Designing a minibinder against an Elizabethkingia DUF6705 domain-containing protein

Target sequence: MKKLIFSIAIIFFGSYINAQTISLSQVPDQTPNGSYLKDIDNTLPLFTGTWTANFEGKQVTLNISDVIASHPRQILDTHYTSDVVFMRYSVKDANGNQLASTMNKTIANTNIISTFTSPDKNSVAFDYRGEECGIGEGFIILKKIDSNHIKWEYNSTGGLIDPTQCSDYSPNIKSYIPRTLDLTFTKQ

Starting binder: MKNLIYGMLVPGFWYKQPPKETAKQLIKIAKGDKEKLIKAVEEIKPLFDDEDQIIIEEILEEIK

Predicted complex (target, then binder):
């Protein structure tokens, strides 16, 4: 009886030992509270820097930050830290007029921050929180092609935003980032 | 809710996670509201290619 109770307690304690350093490329919902998701495989640095592409007559520039270690993150009720990069962008029309820019943003106010890296160590996903009122909210996936080229994929998961739930809503709010599953950016 | 579901599906595909495990994660996101979850997943499914849509249908079967 007492040995069985002790064995059950050990099993329960083993089940609650979850705060640890784990790979940034692990399955997301297995992240215990207090864990640190570390870029052990050095996938994030592959994407750091400035990248350019043309899309539908527009000039698109991405700036992906250097790696920021141990950045606070939260998914639902789970709090953890993670290695991240954040993405800034500028979109200009064919004449060079700026249509949109987040180039003045920092990690504290960016709307595009990385989430996880892939098991093949060659891709990174970003959470795009959209523009005002969440317009364009979705996910961006970057895949490394070679030292000077990355593939861009972006899908919007945002439906219509209820305007009564966003006081800043305007019909002029739009997302200018490339909505496509296949665009190559070139490193500057 | 839809963005969280999408964000869970992508790494699940990368890791070849069994549909049953993905379904458990999605039910947790939806706080057990399977009806809302199924609607949201069906709205998101067309955003994926044909191969991933087959996996999403397997996930839907595990939710039901």

All structures and binding outcomes here are computational predictions, and none has been measured.

Is I44L/E57N expected to increase the affinity of the starting binder for the target? Yes, an increase is expected. In binder helix 3, Ile44 has no steady target contact, whereas Leu44 reaches target Thr157, perhaps because leucine branches farther from the backbone. Binder position 57 stays off the interface. Elsewhere, binder Trp14 gains a hydrogen bond to the backbone of target Gln26. The contacts point toward I44L, though the edits are not separated. Both carry forward into the reference, the best design so far, on which each step builds.

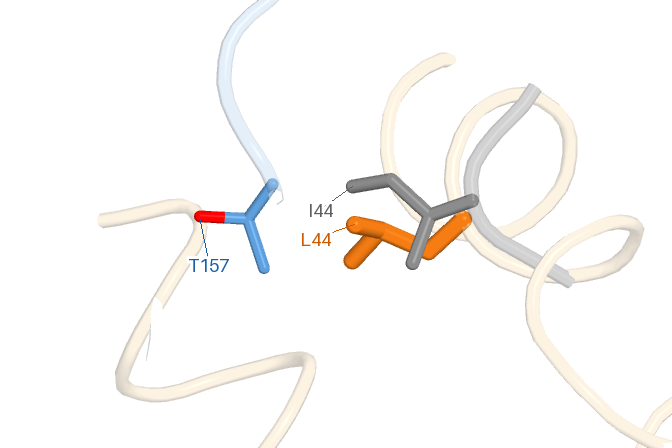
I44L beside target Thr157, with the old side chain gray, the new one orange and the target blue. In every panel, a dashed line is a polar contact in that particular model; the text follows the consensus of the predictions, so the two can differ.

Which direction does predicted binding move with K2I/K31F? Sharply downward, and both edits are dropped. In the reference, binder Lys2 in helix 1 grazes target Thr157, and binder loop residue Lys31 forms a salt bridge with target Asp77. The variant cannot be placed reliably on the target. Phenylalanine cannot keep that charge pair, which may be part of the cost.

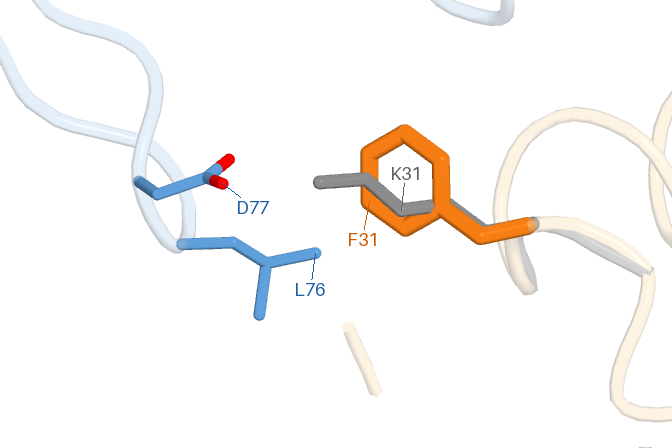
K31F laid onto the earlier pose, near target Leu76 and Asp77.

True or false: N3S/Y15K is predicted to bind less tightly than the reference. True, so the reference stands. Binder Asn3 hydrogen-bonds to target Asp127, Thr157 and the Gly138 backbone, and of these bonds the shorter serine keeps only the one to Asp127. Farther along binder helix 1, Tyr15 rests against target Pro119, while Lys15 finds no lasting partner. Either loss could matter.

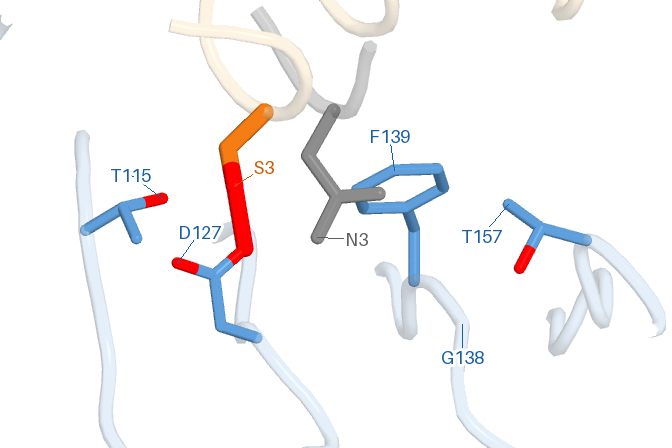
N3S among target Asp127, Gly138, Phe139 and Thr157.

Does M8K/I29L weaken or strengthen the modelled association? It weakens it greatly and is discarded. Binder Met8 in helix 1 lies against target Val27, and binder Ile29 in helix 2 against target Asp29. A charged lysine beside the nonpolar valine may be unfavorable, but the variant has no dependable pose in which to check this.

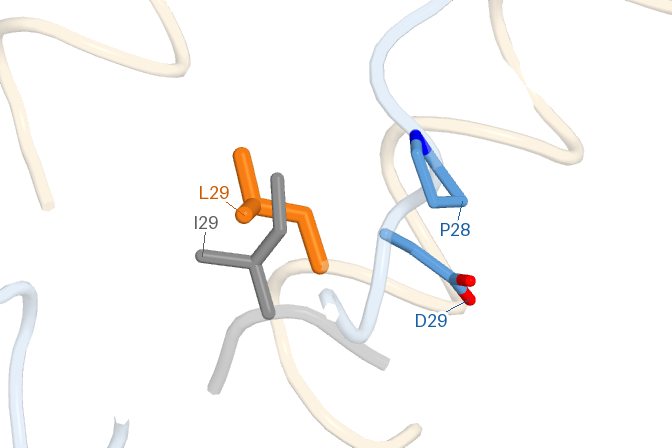
I29L near target Pro28 and Asp29.

Consider Y6L/Q25I. Does it raise, lower or preserve predicted binding? It lowers it steeply, and neither edit is kept. In helix 1, binder Tyr6 lies against target Phe139, Asn155 and Thr157 and hydrogen-bonds to Asn155. In helix 2, binder Gln25 meets target Val27 and Asp29. The variant's position on the target is uncertain. Leucine lacks tyrosine's flat ring and hydroxyl, a plausible cost, though Q25I may contribute.

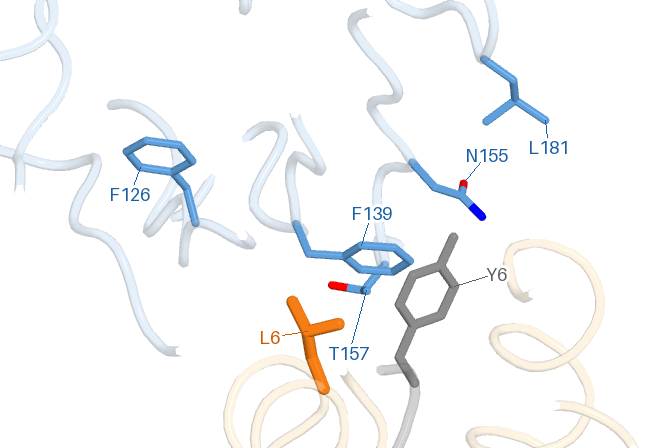
Y6L with target Phe139, Asn155 and Thr157.

Is L4Y/W14T expected to increase affinity? No; a large decrease is expected, and the reference stays. Binder Leu4 and Trp14, both in helix 1, touch target Pro28 and Phe116, and the tryptophan also reaches target Val27, Pro119 and the Gln26 backbone. No clear binding arrangement emerges for the variant. Threonine is probably too small to cover that surface, and the tyrosine may crowd it.

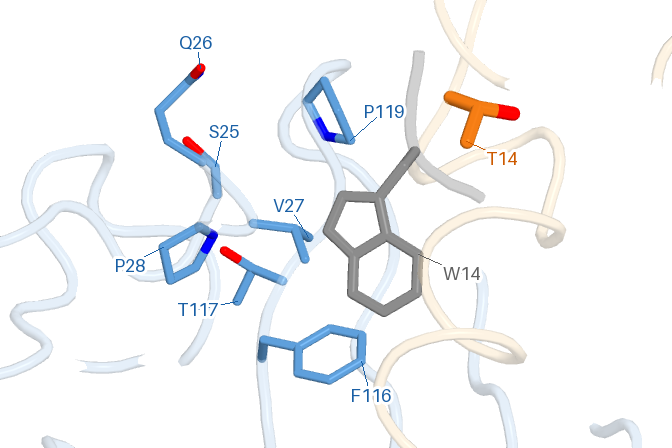
W14T with target Gln26, Val27, Pro28, Phe116 and Pro119.

Which way does computed binding move with F13I/Y15F? Downward, so the pair is set aside. Binder Phe13 in helix 1 spans target strand residues Thr117, Ser118, Ser123, Val124, Ala125 and Ile141, while Ile13 holds none of them. The binder shifts, and its Phe15 touches target Ser25, Gln26 and Val27 as well as Pro119. These gains apparently fail to offset the losses.

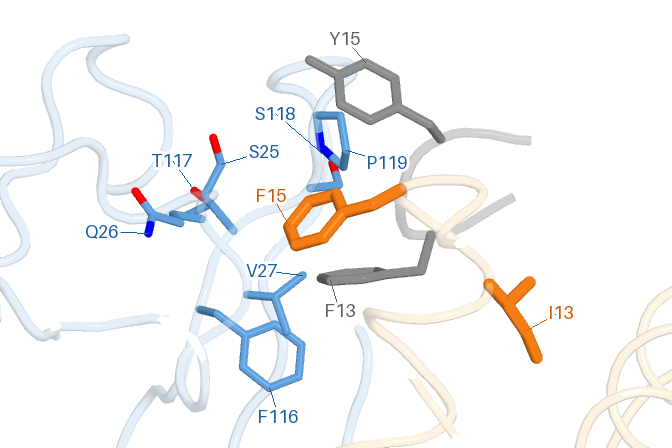
F13I/Y15F with target Ser25 to Val27 and Phe116 to Pro119.

True or false: Y6D/F13M is predicted to bind less tightly than the reference. True, by a wide margin, and it is not kept. The binder loses the ring beside target Phe139 and Asn155 and the ring over target Val124, Ala125 and Ile141, leaving no trustworthy pose. Short, charged aspartate and flexible methionine may both be poor substitutes for flat aromatic surfaces.

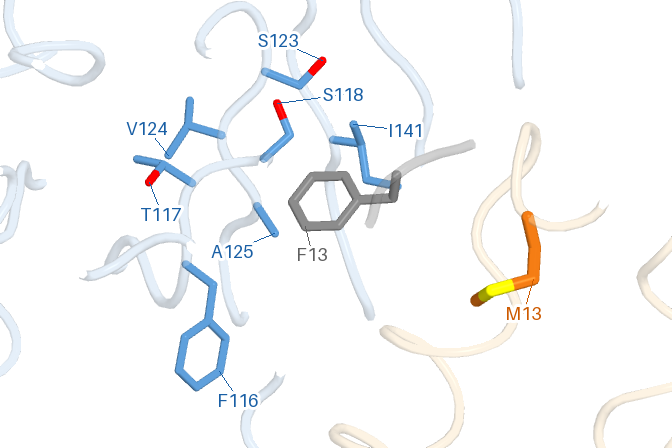
F13M laid onto the earlier pose, near target Phe116 to Ser118, Ser123 to Ala125 and Ile141.

Does P11K weaken or strengthen the predicted association? It strengthens it greatly and becomes the reference. Binder Pro11 in helix 1 has no steady partner. Lys11 lies along target Val27 and Phe116 and hydrogen-bonds to the backbone of target Pro28 and Asp29. Lysine seems suited here because its long carbon chain can cover nonpolar groups while its amine reaches backbone oxygens. Removing proline may also regularize the helix. The pose shifts, bringing binder Val10 against target Phe116 and Phe139, while binder Asn3 loses its bond to target Asp127.

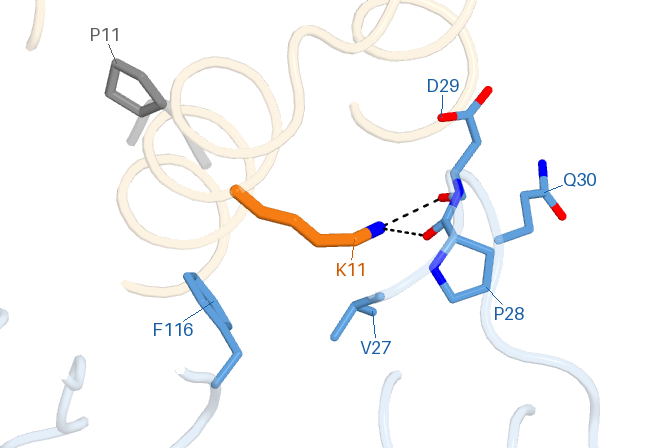
P11K with target Val27 to Gln30 and Phe116, the old binder laid onto the new pose.

Consider Y6R. Does it raise, lower or preserve modelled binding? It lowers it substantially, so the binder keeps Tyr6. Arginine still touches target Phe139 and Thr157 and bonds to the Asn155 backbone, but it loses tyrosine's close packing with Asn155. This lone edit suggests that the site prefers a rigid, neutral ring to a flexible, charged chain.

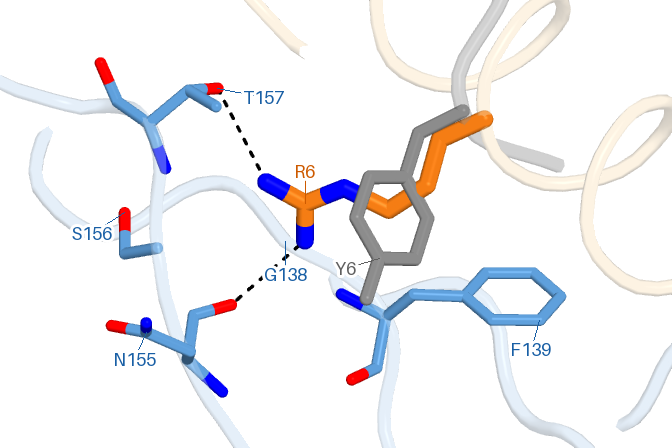
Y6R beside target Phe139 and Asn155 to Thr157.

Is T22V expected to increase affinity? No; essentially no change is expected, and the reference stays. Neither threonine nor the similarly shaped valine at this binder helix 2 position steadily touches the target. A new contact between binder Gln25 and target Gln30 brings no evident benefit.

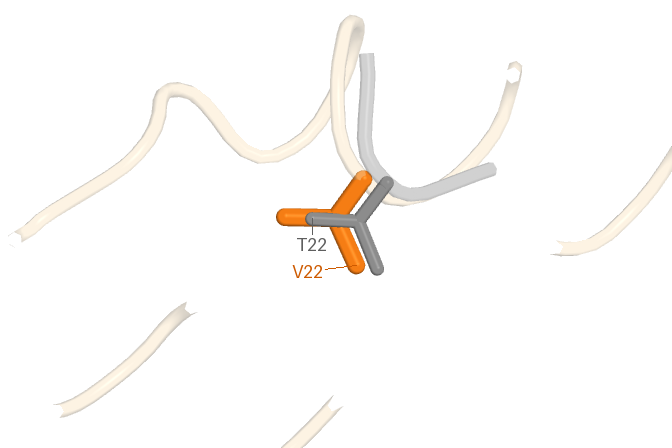
T22V, with no target residue close enough to be drawn.

Which direction does predicted binding move with N3D/Y15W? Far downward, and both edits are dropped. Binder Asn3 hydrogen-bonds to target Thr157 and the Gly138 backbone. Asp3 loses those bonds and puts a negative charge near target Glu137, probably causing repulsion. Binder Trp15 keeps tyrosine's packing partners but trades backbone bonds with target Leu24 and Thr117 for one with Ser25, which may add to the cost.

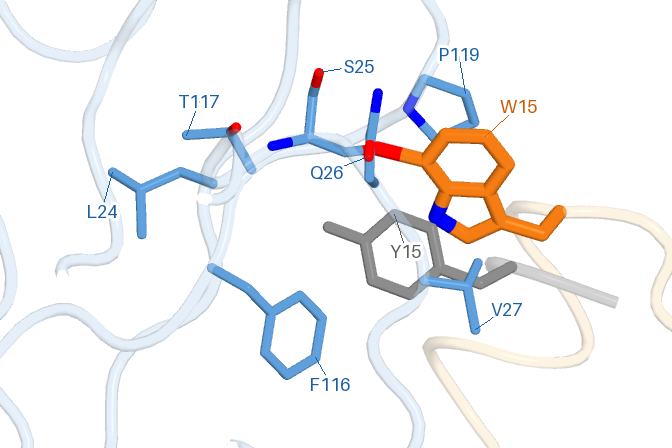
Y15W among target Leu24 to Val27, Thr117 and Pro119.

True or false: L9F/Q17I is predicted to bind less tightly than the reference. False; tighter binding is predicted, and both edits carry forward. Binder position 9 in helix 1 has no steady target contact before or after, and binder loop position 17 touches target Asp29 either way. These contacts do not explain the gain. It may be indirect, since binder Asn3 regains its bond to target Asp127 and binder Val10 reaches target Ile141.

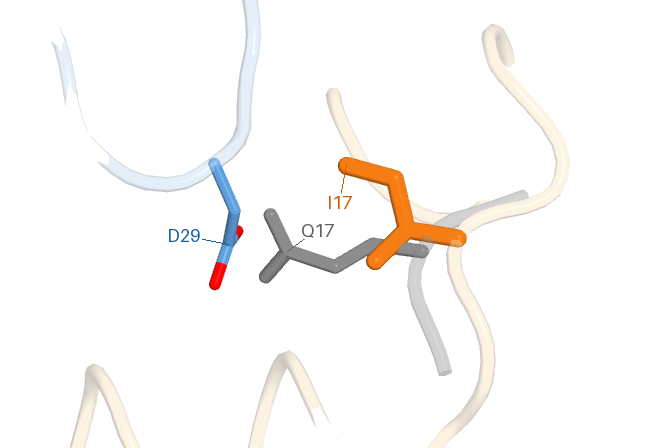
Q17I beside target Asp29.

Does K2E/L47D weaken or strengthen the computed association? It weakens it severely and is discarded. Binder Glu2 still touches target Thr157 but loses lysine's hydrogen bond to its backbone, as expected of a side chain that cannot donate one. In helix 3, binder Leu47 sits against target Asn155, which Asp47 only brushes. Added negative charge may also suit this region poorly, given target Asp127 and Glu137.

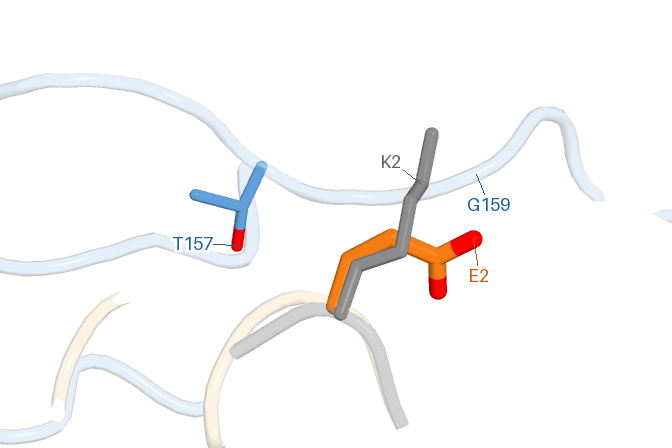
K2E near target Thr157 and Gly159.

Consider L44A. Does it raise, lower or preserve predicted binding? It lowers it greatly, so the binder keeps Leu44. Alanine no longer reaches target Thr157, and binder Lys2 loses its backbone bond to that residue. Binder Leu47 picks up contact with the threonine without making up the loss. Since the starting isoleucine also lacks steady contact, leucine's shape as well as its size seems to matter.

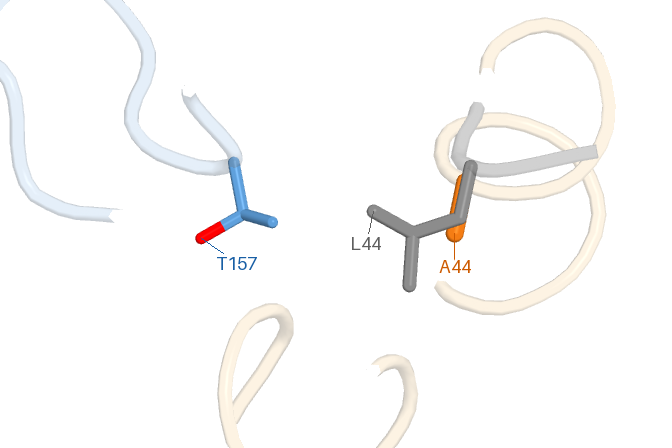
L44A beside target Thr157.

Is K2R expected to increase affinity? No; it is expected to stay about level, and the reference keeps Lys2. Binder Arg2 preserves the backbone bond and packing with target Thr157 and extends to target Gly158 and Gly159. Either long, positive hydrogen-bond donor appears to serve, with little gained from the extra reach.

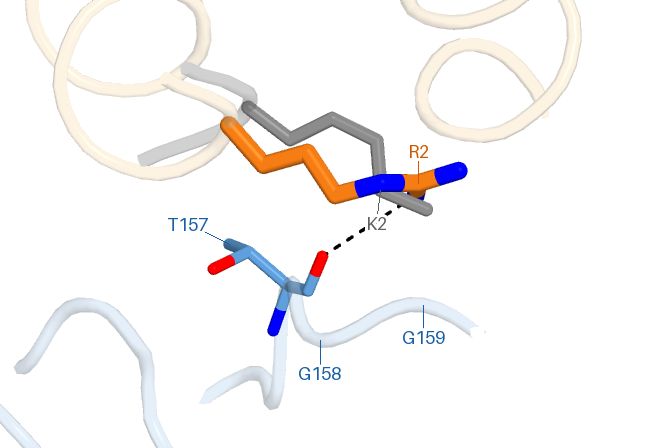
K2R along target Thr157, Gly158 and Gly159.

Which way does modelled binding move with K2S/L4T? Steeply downward, leaving the reference unchanged. The binder shifts, and its Ser2 meets target Asp127 and Phe139 instead of Thr157. Where binder Leu4 skims target Ile75, Thr4 touches target Gly138 and Thr157. Binder Asn3 loses its bonds to target Asp127 and Gly138, so the new contacts seem to displace a better network.

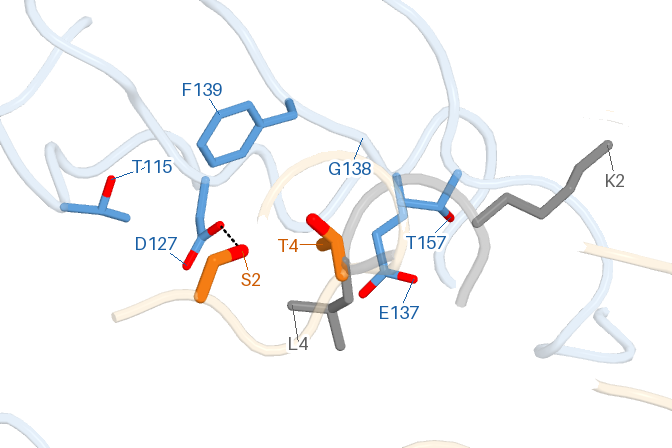
K2S/L4T with target Asp127, Gly138, Phe139 and Thr157, the old binder laid onto the new pose.

Which design comes out best? It is the one carrying L9F/P11K/Q17I/I44L/E57N, which has a confidently modelled interface and is predicted to bind far better than the start.

Final binder: MKNLIYGMFVKGFWYKIPPKETAKQLIKIAKGDKEKLIKAVEELKPLFDDEDQIIINEILEEIK

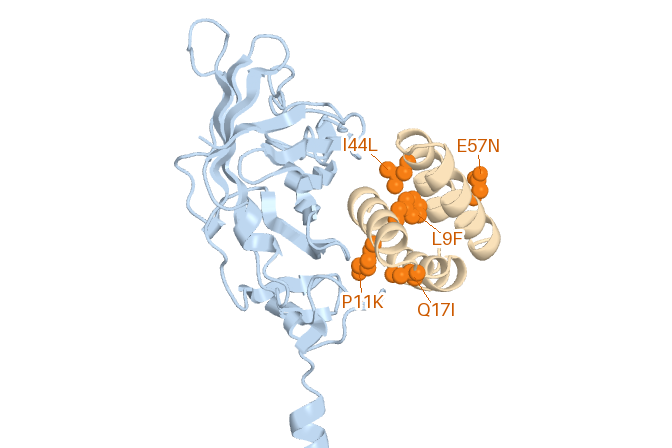
The whole final complex, with the target pale blue, the binder pale orange and side chains that differ from the start as orange spheres.

What does this target want from a binder? The predictions favor an interface carried by binder helix 1. At its start, they favor Lys2 or Arg2 for the target's Thr157 backbone, a neutral Asn3 for target Asp127, Gly138 and Thr157, and an aromatic Tyr6 against target Phe139 and Asn155. Binder Leu44 and Leu47 support this end from helix 3.

Farther along, they favor a nonpolar binder Val10 against target Phe116, Phe139 and Ile141, and a long Lys11 reaching across target Val27 to the Pro28 backbone. Large rings complete the surface: binder Trp14 ends up on the strand patch earlier covered by Phe13, and binder Tyr15 links the target's Leu24 to Val27 loop with Thr117 and Pro119.

The evidence is clearest for binder Tyr6, Lys11 and Leu44, where single edits have large effects. The predictions favor avoiding proline at 11, arginine at 6 and alanine at 44. Less certainly, because those edits come in pairs, they also disfavor acidic side chains at binder positions 2, 3, 6 and 47 and the loss of rings at 13 to 15.